# Design review: a minibinder against a clostridial DUF4352 protein

The target is a DUF4352 domain-containing protein from Clostridia.

Target sequence: MGETLTTNTLKITYKSSADDKGAEYFPAASGNKIIKLTFEIENISSTDQIVSVYDFKCYSDDVASSAYYYGDNGLSTTTLSSGRKATGNVYFEVPQNANSIDVEYETNYWSGNKAIFVVK

Starting binder sequence: GTVDKDKIRAFVDAVKSGKNARYEGNPKDIVDVDYDEDKDKITVKVGDVEREFDVNDPDVVNIAGDRMVVEFFYIDPKKKRRVKVHVEAKLN

In silico complex, binder last:
């Protein structure tokens, strides 16, 4: 938490995590919980970069966990010009009993480049 | 508009070919896109959802380098819930 990872084009800061109750009519499934992660992404390159919540993937005990799209203040897909930042929440539904939780940011989907953050 | 029309055409070609494109959502949904160049409108069909957008709308269309993303929310009238549609392509 507080960890910053730097790629050739992006500086990505994992700011915080918390359990979240989710939206009233869209609770987590039985046995799961919702986690709220807050990230900041800075475009440190000289060209435009797209950032998107879909660039985040979550793995609980190495099993892919589903994104939760009903959370507040979610990171929107946006184009960042050079030097600009985006901050927002990313939500995932994870098992309550998960022993490990990792979140990856895919900086380039087709090349497989990614930054990995340990949540738990 | 001011958008690079060649990039929009490349996006449509990528989605129609199924190469260098991805869709985030229900894997059973068929994804199609069309570009009306004269009106600068892109139409996106995902399963039973079809929406038309101005290619210059930055809330929906994002283009940077060889990456193009079309993303929007749709209210499913049957389930009365928000559905997020995300279609992305590498333009080469």

All structures and effects on binding described here are computed predictions, plausible estimates that have not been measured.

## The I50 patch and the binder's helix

Trial 1 combines N62Y, A64F and E88V, and scores far below the starting design. Originally, N62 and A64 on binder strand 5 rest against target I50, with N62 also hydrogen bonding to target T79, while E88 on strand 7 lies near the like charge of target D55. The variant cannot be placed reliably on the target. Two new aromatic rings may crowd the I50 patch, but their effects cannot be separated from that of E88V.

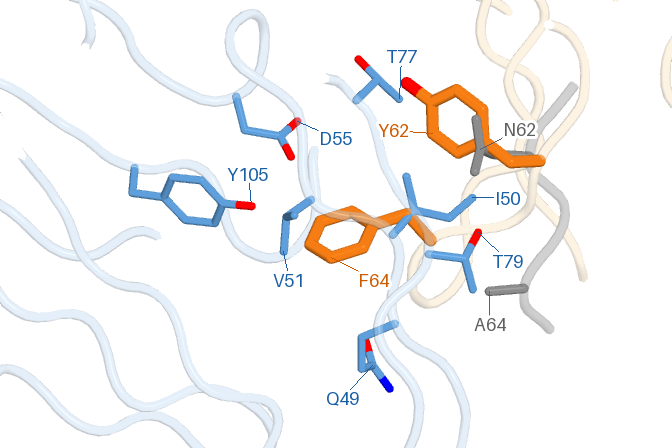
Binder replacements A64F and N62Y are overlaid on the earlier pose near target Q49, I50 and T79, with old side chains gray, new ones orange and target residues blue. The close-ups each come from a single predicted structure, whose polar contacts are dashed; some don't hold up in repeat predictions, and the text doesn't count them.

Trial 2, A14K, ranks about level with the starting design and is not kept. Neither alanine nor lysine makes a lasting target contact from this site in the binder's first helix, which probably explains why the added charge matters so little.

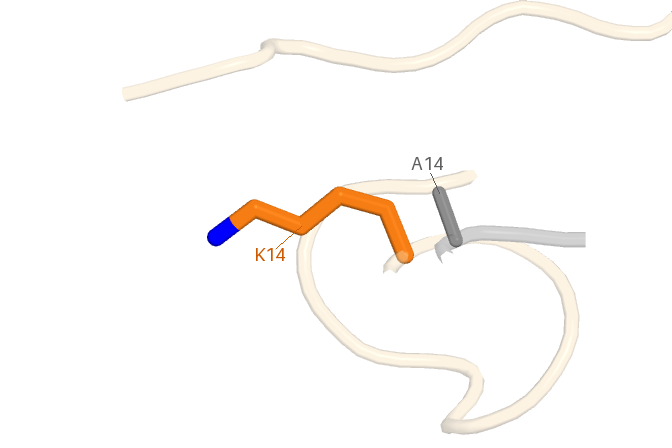
Binder replacement A14K is shown, with no target residue near enough to draw.

## Around target Y54 and T77

In trial 3, K84N increases predicted affinity and is carried forward. The lysine on binder strand 7 lies against target Y54 and Y69. Asparagine keeps both contacts and adds a hydrogen bond to Y54, so a short, neutral amide seems to suit these tyrosines better than a long, charged chain. Elsewhere, binder E71 settles against target T77, while binder E24 and N62 lose their packing with target Y54 and T78, respectively.

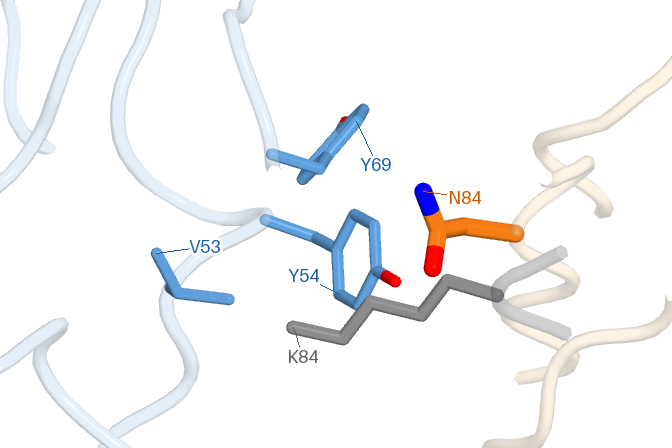
Binder replacement K84N appears with target V53, Y54 and Y69.

Trial 4 makes E71Q, which ranks lower than the best design so far and is dropped. On binder strand 6, E71 hydrogen bonds to target S52 and T77 and leans on Y54 and T77. Glutamine retains everything except the S52 bond. Since the two side chains are nearly the same shape, either that bond or the negative charge could account for the loss.

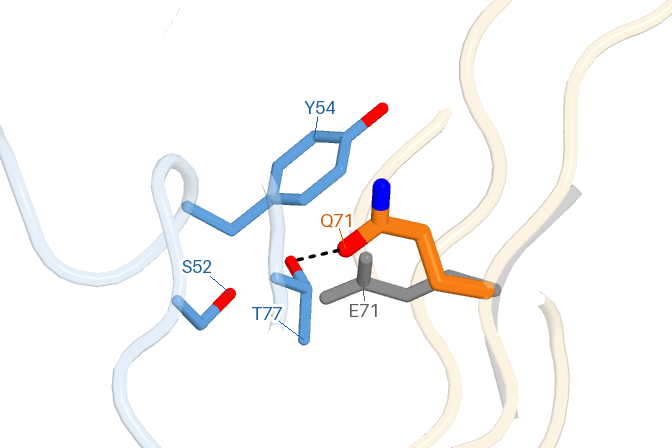
Binder replacement E71Q is shown beside target S52, Y54 and T77.

With E71D in trial 5, predicted affinity is essentially unchanged, and E71 stays. The shorter aspartate also lacks the bond to target S52 while keeping the Y54 and T77 contacts. Binder N84 loses its hydrogen bond to target Y54, and binder N62 regains target T78. Aspartate and glutamine make the same contacts yet fare differently, which suggests that the acidic group matters more than the S52 bond.

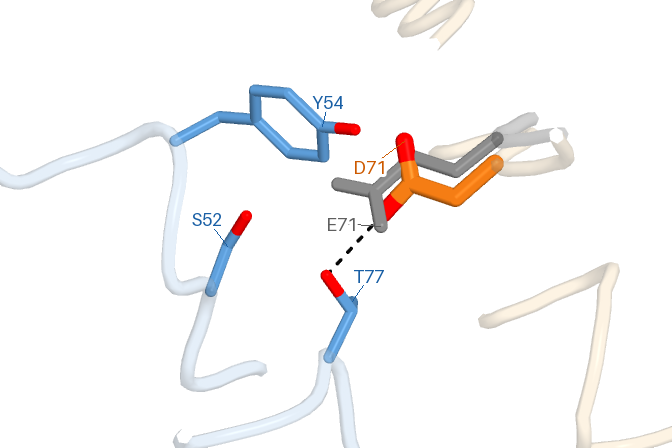
Target S52, Y54 and T77 are drawn around binder replacement E71D.

## Target I50, D55 and their surroundings

Trial 6 introduces A64H alone, and the predicted effect is strongly negative, so alanine stays. Binder A64 fits against target D48, Q49 and I50, whereas the histidine variant has no dependable binding mode. The likely reason is that this spot has room for a methyl group but not a ring, which also fits the result with A64F in trial 1.

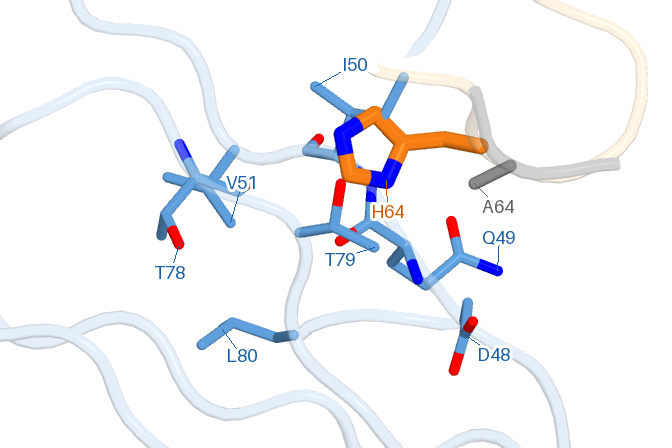
Binder replacement A64H is overlaid on the earlier pose near target D48, Q49, I50 and T79.

Trial 7 brings together N20I, R67F and R81W, ranks far lower and is discarded. Binder N20, in a loop, only grazes target W110, and R81 on strand 7 only grazes target F26 and Y70. R67 on strand 6 does much more: it lies against target I50, hydrogen bonds to its backbone and forms a salt bridge with D55. Phenylalanine can make neither polar interaction, so R67F is a natural suspect, but the variant gives no trustworthy complex to check.

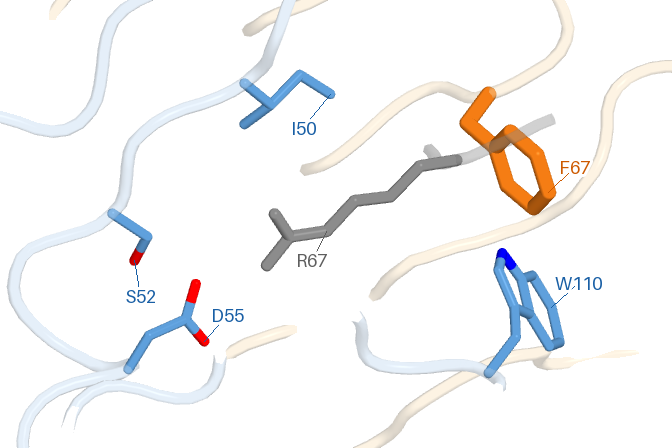
Binder replacement R67F appears with target I50, S52, D55 and W110.

In trial 8, E71I, E88L and A89Y sharply decrease predicted affinity and are not kept. Isoleucine cannot make the hydrogen bonds of binder E71 to target S52 and T77. On strand 7, leucine removes the charge near target D55, and tyrosine adds bulk where A89 just brushes target W110. The binder's placement becomes uncertain, so any relief of repulsion appears to be outweighed by the other effects.

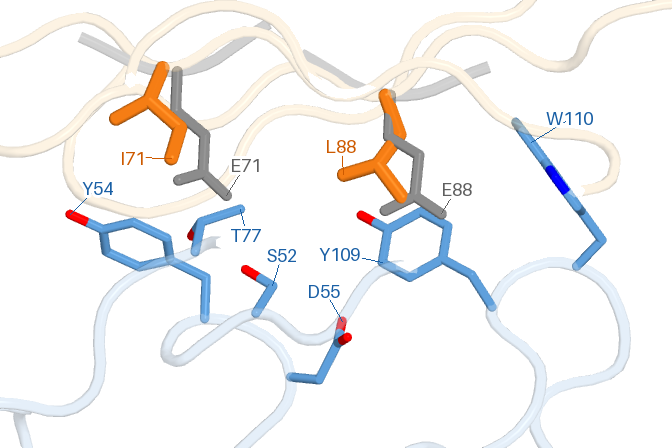
Binder replacements E71I and E88L are shown with target S52, Y54, D55, T77 and W110.

Trial 9 tests R67Y by itself and scores far below the best design so far, which keeps its arginine. The tyrosine finds a contact with target W110 but gives up the I50 packing, the backbone hydrogen bond and the D55 salt bridge. An aromatic contact is apparently a poor exchange for arginine, whose long chain can lie along a hydrophobic residue while its charged tip serves polar partners.

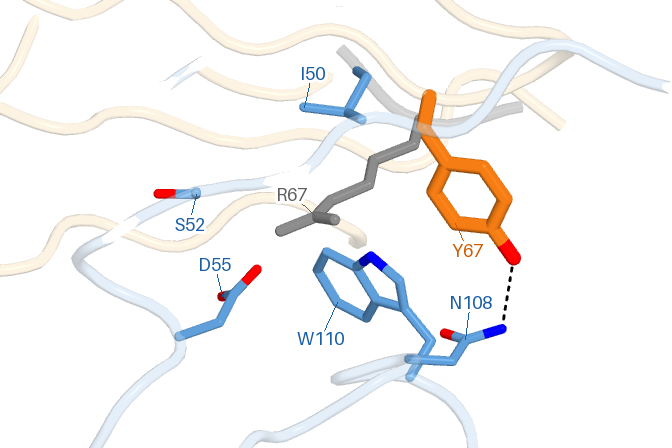
Target I50, D55 and W110 are drawn around binder replacement R67Y.

## The aromatic residues and the charged patch

Trial 10 makes I63N, R82Y and N84W, with a large negative predicted effect, and none is retained. Binder position 63 on strand 5 stays at the margin of target I50 and T79. On strand 7, Y82 still touches target Y70 but lacks the backbone hydrogen bond that R82 makes, and W84 keeps a hydrogen bond to target Y54 but loses Y69. The salt bridge from binder R22 to target E106 also disappears. The larger rings may shift the sheet, though no single replacement can be blamed.

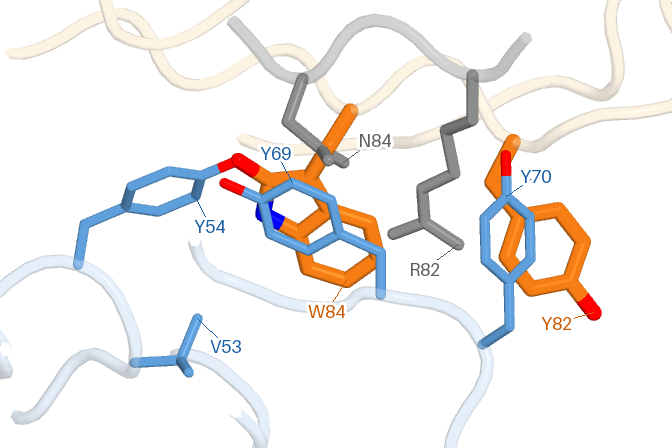
Binder replacements N84W and R82Y appear beside target Y54, Y69 and Y70.

R22F, N62T and A89L, combined in trial 11, rank far lower and are set aside. R22 on binder strand 1 forms salt bridges with target D55 and E106 and rests on Y109, despite the nearby positive charge of K57. Phenylalanine cannot pair with those acids, threonine may not reach target T79 as N62 does, and leucine enlarges a side chain at the edge of target W110. No reliable complex emerges, so these explanations remain tentative.

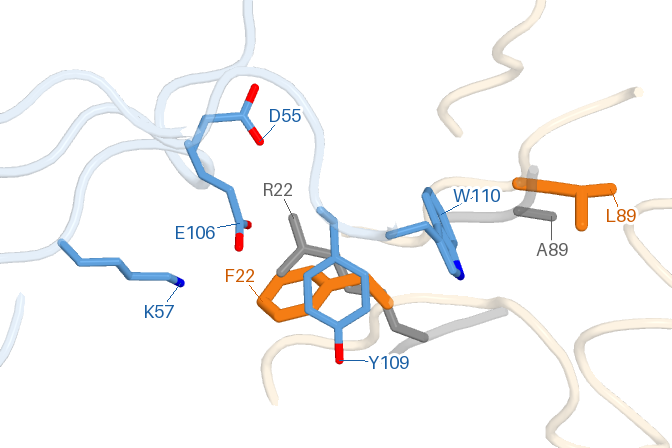
Binder replacements R22F and A89L are overlaid on the earlier pose near target D55, E106, Y109 and W110.

Trial 12 introduces A21G, N84D and K90P, and predicted affinity decreases, leaving the best design so far unchanged. On binder strand 1, G21 loses alanine's faint contact with target W110, while P90 on strand 7 still lies against that ring. Binder D84 touches target Y54 and Y69 without the hydrogen bond, and binder R22 loses its salt bridge to target E106. Those losses may contribute, as may the tendency of glycine and proline to destabilize strands.

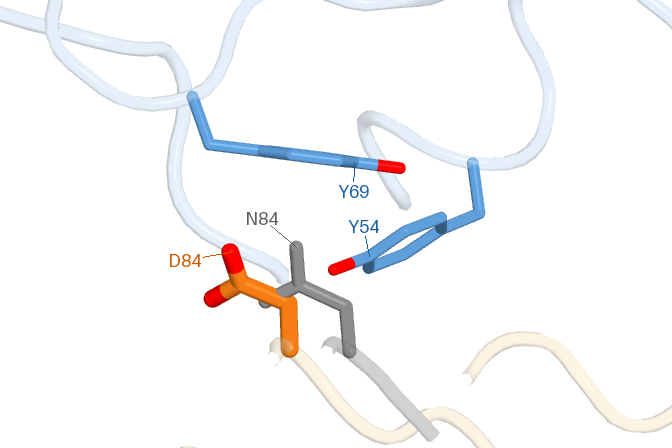
Binder replacement N84D is shown with target Y54 and Y69.

## From target I50 across to Y54

In trial 13, V69Y scores far below the best design so far and is rejected. The valine on binder strand 6 makes a hydrophobic contact with target I50, and with tyrosine there the binder has no well-defined position on the target. As at binder position 64, the space beside I50 seems too tight for a ring.

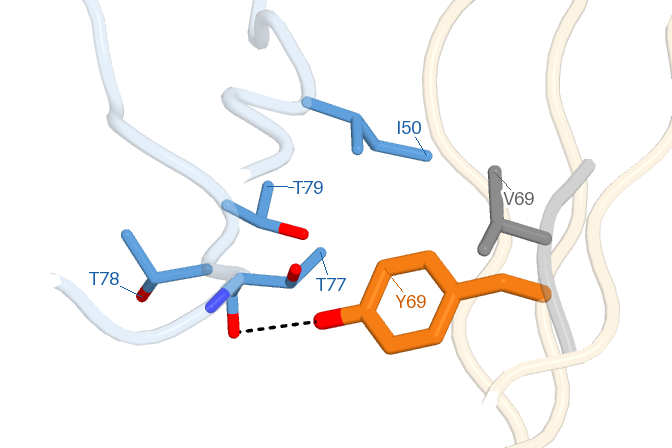
Binder replacement V69Y appears with target I50, T77, T78 and T79.

Trial 14, H86Y, ranks higher and joins K84N in the best design so far. Both histidine and tyrosine lie against target Y54 from binder strand 7, but the surroundings change. Binder R22 gains a hydrogen bond to the Y54 backbone, binder E24 returns to Y54, and binder G25 forms a backbone hydrogen bond with target Y69. In exchange, binder R22, E71 and R82 lose their polar links to target E106, S52 and Y70, respectively. The larger ring may seat the sheet better around Y54.

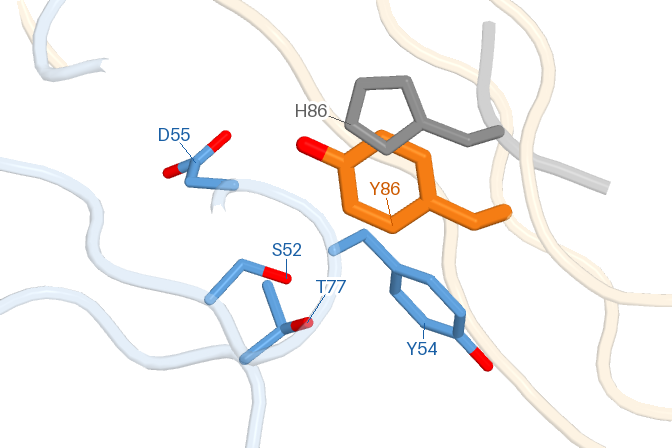
Target S52, Y54, D55 and T77 are drawn around binder replacement H86Y.

Trial 15 combines E71D, R82K and K90R; the predicted effect is positive, and all three are carried forward. By now binder E71 only rests against target Y54 and T77, and aspartate trades the Y54 contact for a hydrogen bond to T77. Binder K82 loses arginine's bond to the target Y69 backbone and scarcely reaches Y70. Binder R90 keeps the contact with target W110, where binder E88 switches from hydrogen bonding to packing. The T77 bond or arginine's flat tip against tryptophan could help, but neither is isolated, and E71D alone is neutral in the earlier background.

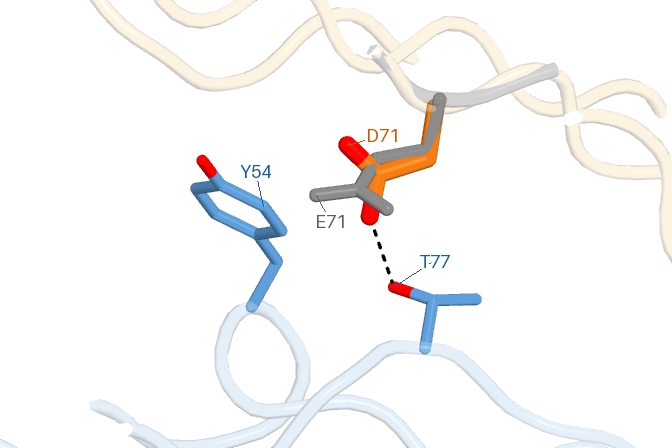
Binder replacement E71D is shown beside target Y54 and T77.

## The charged patch and the loops at F26 and Y69

With R22A, V69E and D71N in trial 16, predicted affinity decreases steeply, and the variant is dropped. Alanine cannot supply the links of binder R22 to target Y54, D55, Y109 and W110. Glutamate puts a charge where binder V69 meets target I50 and T77, and asparagine neutralizes the acid facing T77. Each is plausibly costly, but the modelled complex is too uncertain to tell them apart.

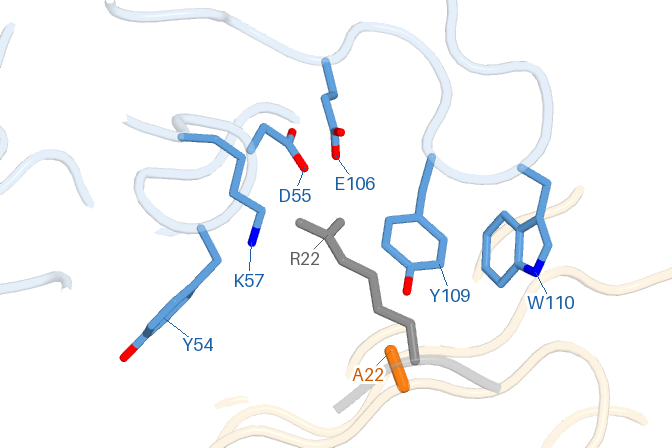
Binder replacement R22A is overlaid on the earlier pose near target Y54, D55, Y109 and W110.

Trial 17 makes G25Y, R81Y and A89E, ranks far lower and is not adopted. Tyrosine at binder loop position 25 loses the backbone hydrogen bond to target Y69, and neighboring N26 loses its Y69 contact too, perhaps because the loop needs glycine's flexibility. Binder Y81 only skims target F26, against which arginine packs, and binder R22, E88 and E89 all lose touch with target W110. New contacts, including a hydrogen bond from binder E24 to target Y69, evidently do not compensate.

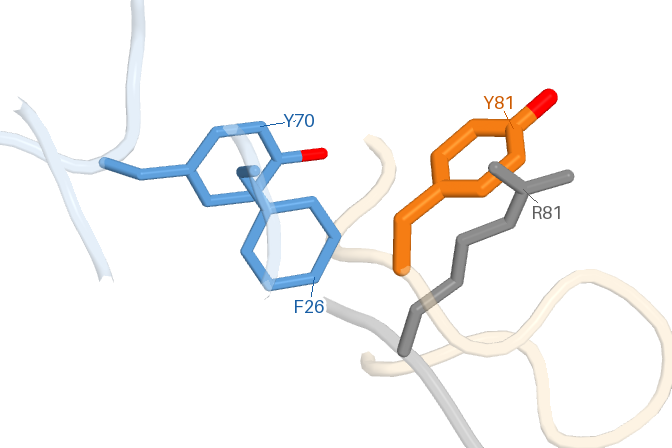
Binder replacement R81Y appears with target F26 and Y70.

## The interface as a whole

The overall best design comes from trial 15. It carries E71D, R82K, K84N, H86Y and K90R, and scores far above the start with a confidently predicted interface.

Final binder sequence: GTVDKDKIRAFVDAVKSGKNARYEGNPKDIVDVDYDEDKDKITVKVGDVEREFDVNDPDVVNIAGDRMVVDFFYIDPKKKRKVNVYVEARLN

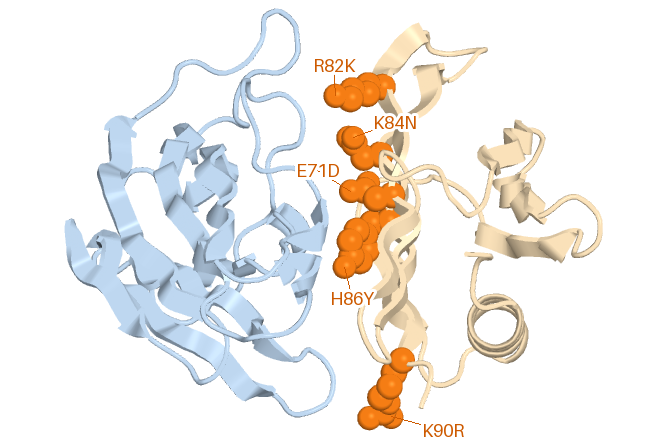
The final complex is shown with the target pale blue, the binder pale orange and the side chains that differ from the start as orange spheres.

The predictions favor a binder sheet that meets target I50 with compact side chains, alanine at 64 and valine at 69, while binder N62 hydrogen bonds to target T79. They favor arginines at 67 and 22 to pair with target D55, although only 67 is tested alone. Around target Y54, tyrosine at 86 and asparagine at 84 each improve predicted binding, even though N84 has no steady contact in the final model. An acid at 71 suits target T77. Glycine at 25 near target Y69, and arginines at 81 and 90 against target F26 and W110, have support only from combined replacements.

The predictions argue against rings at binder positions 64, 67 and 69, and against neutralizing 71. Every combination that trades polar interface residues for hydrophobic or aromatic ones also ranks lower. The one added ring that helps, binder Y86, replaces a ring already lying against target Y54.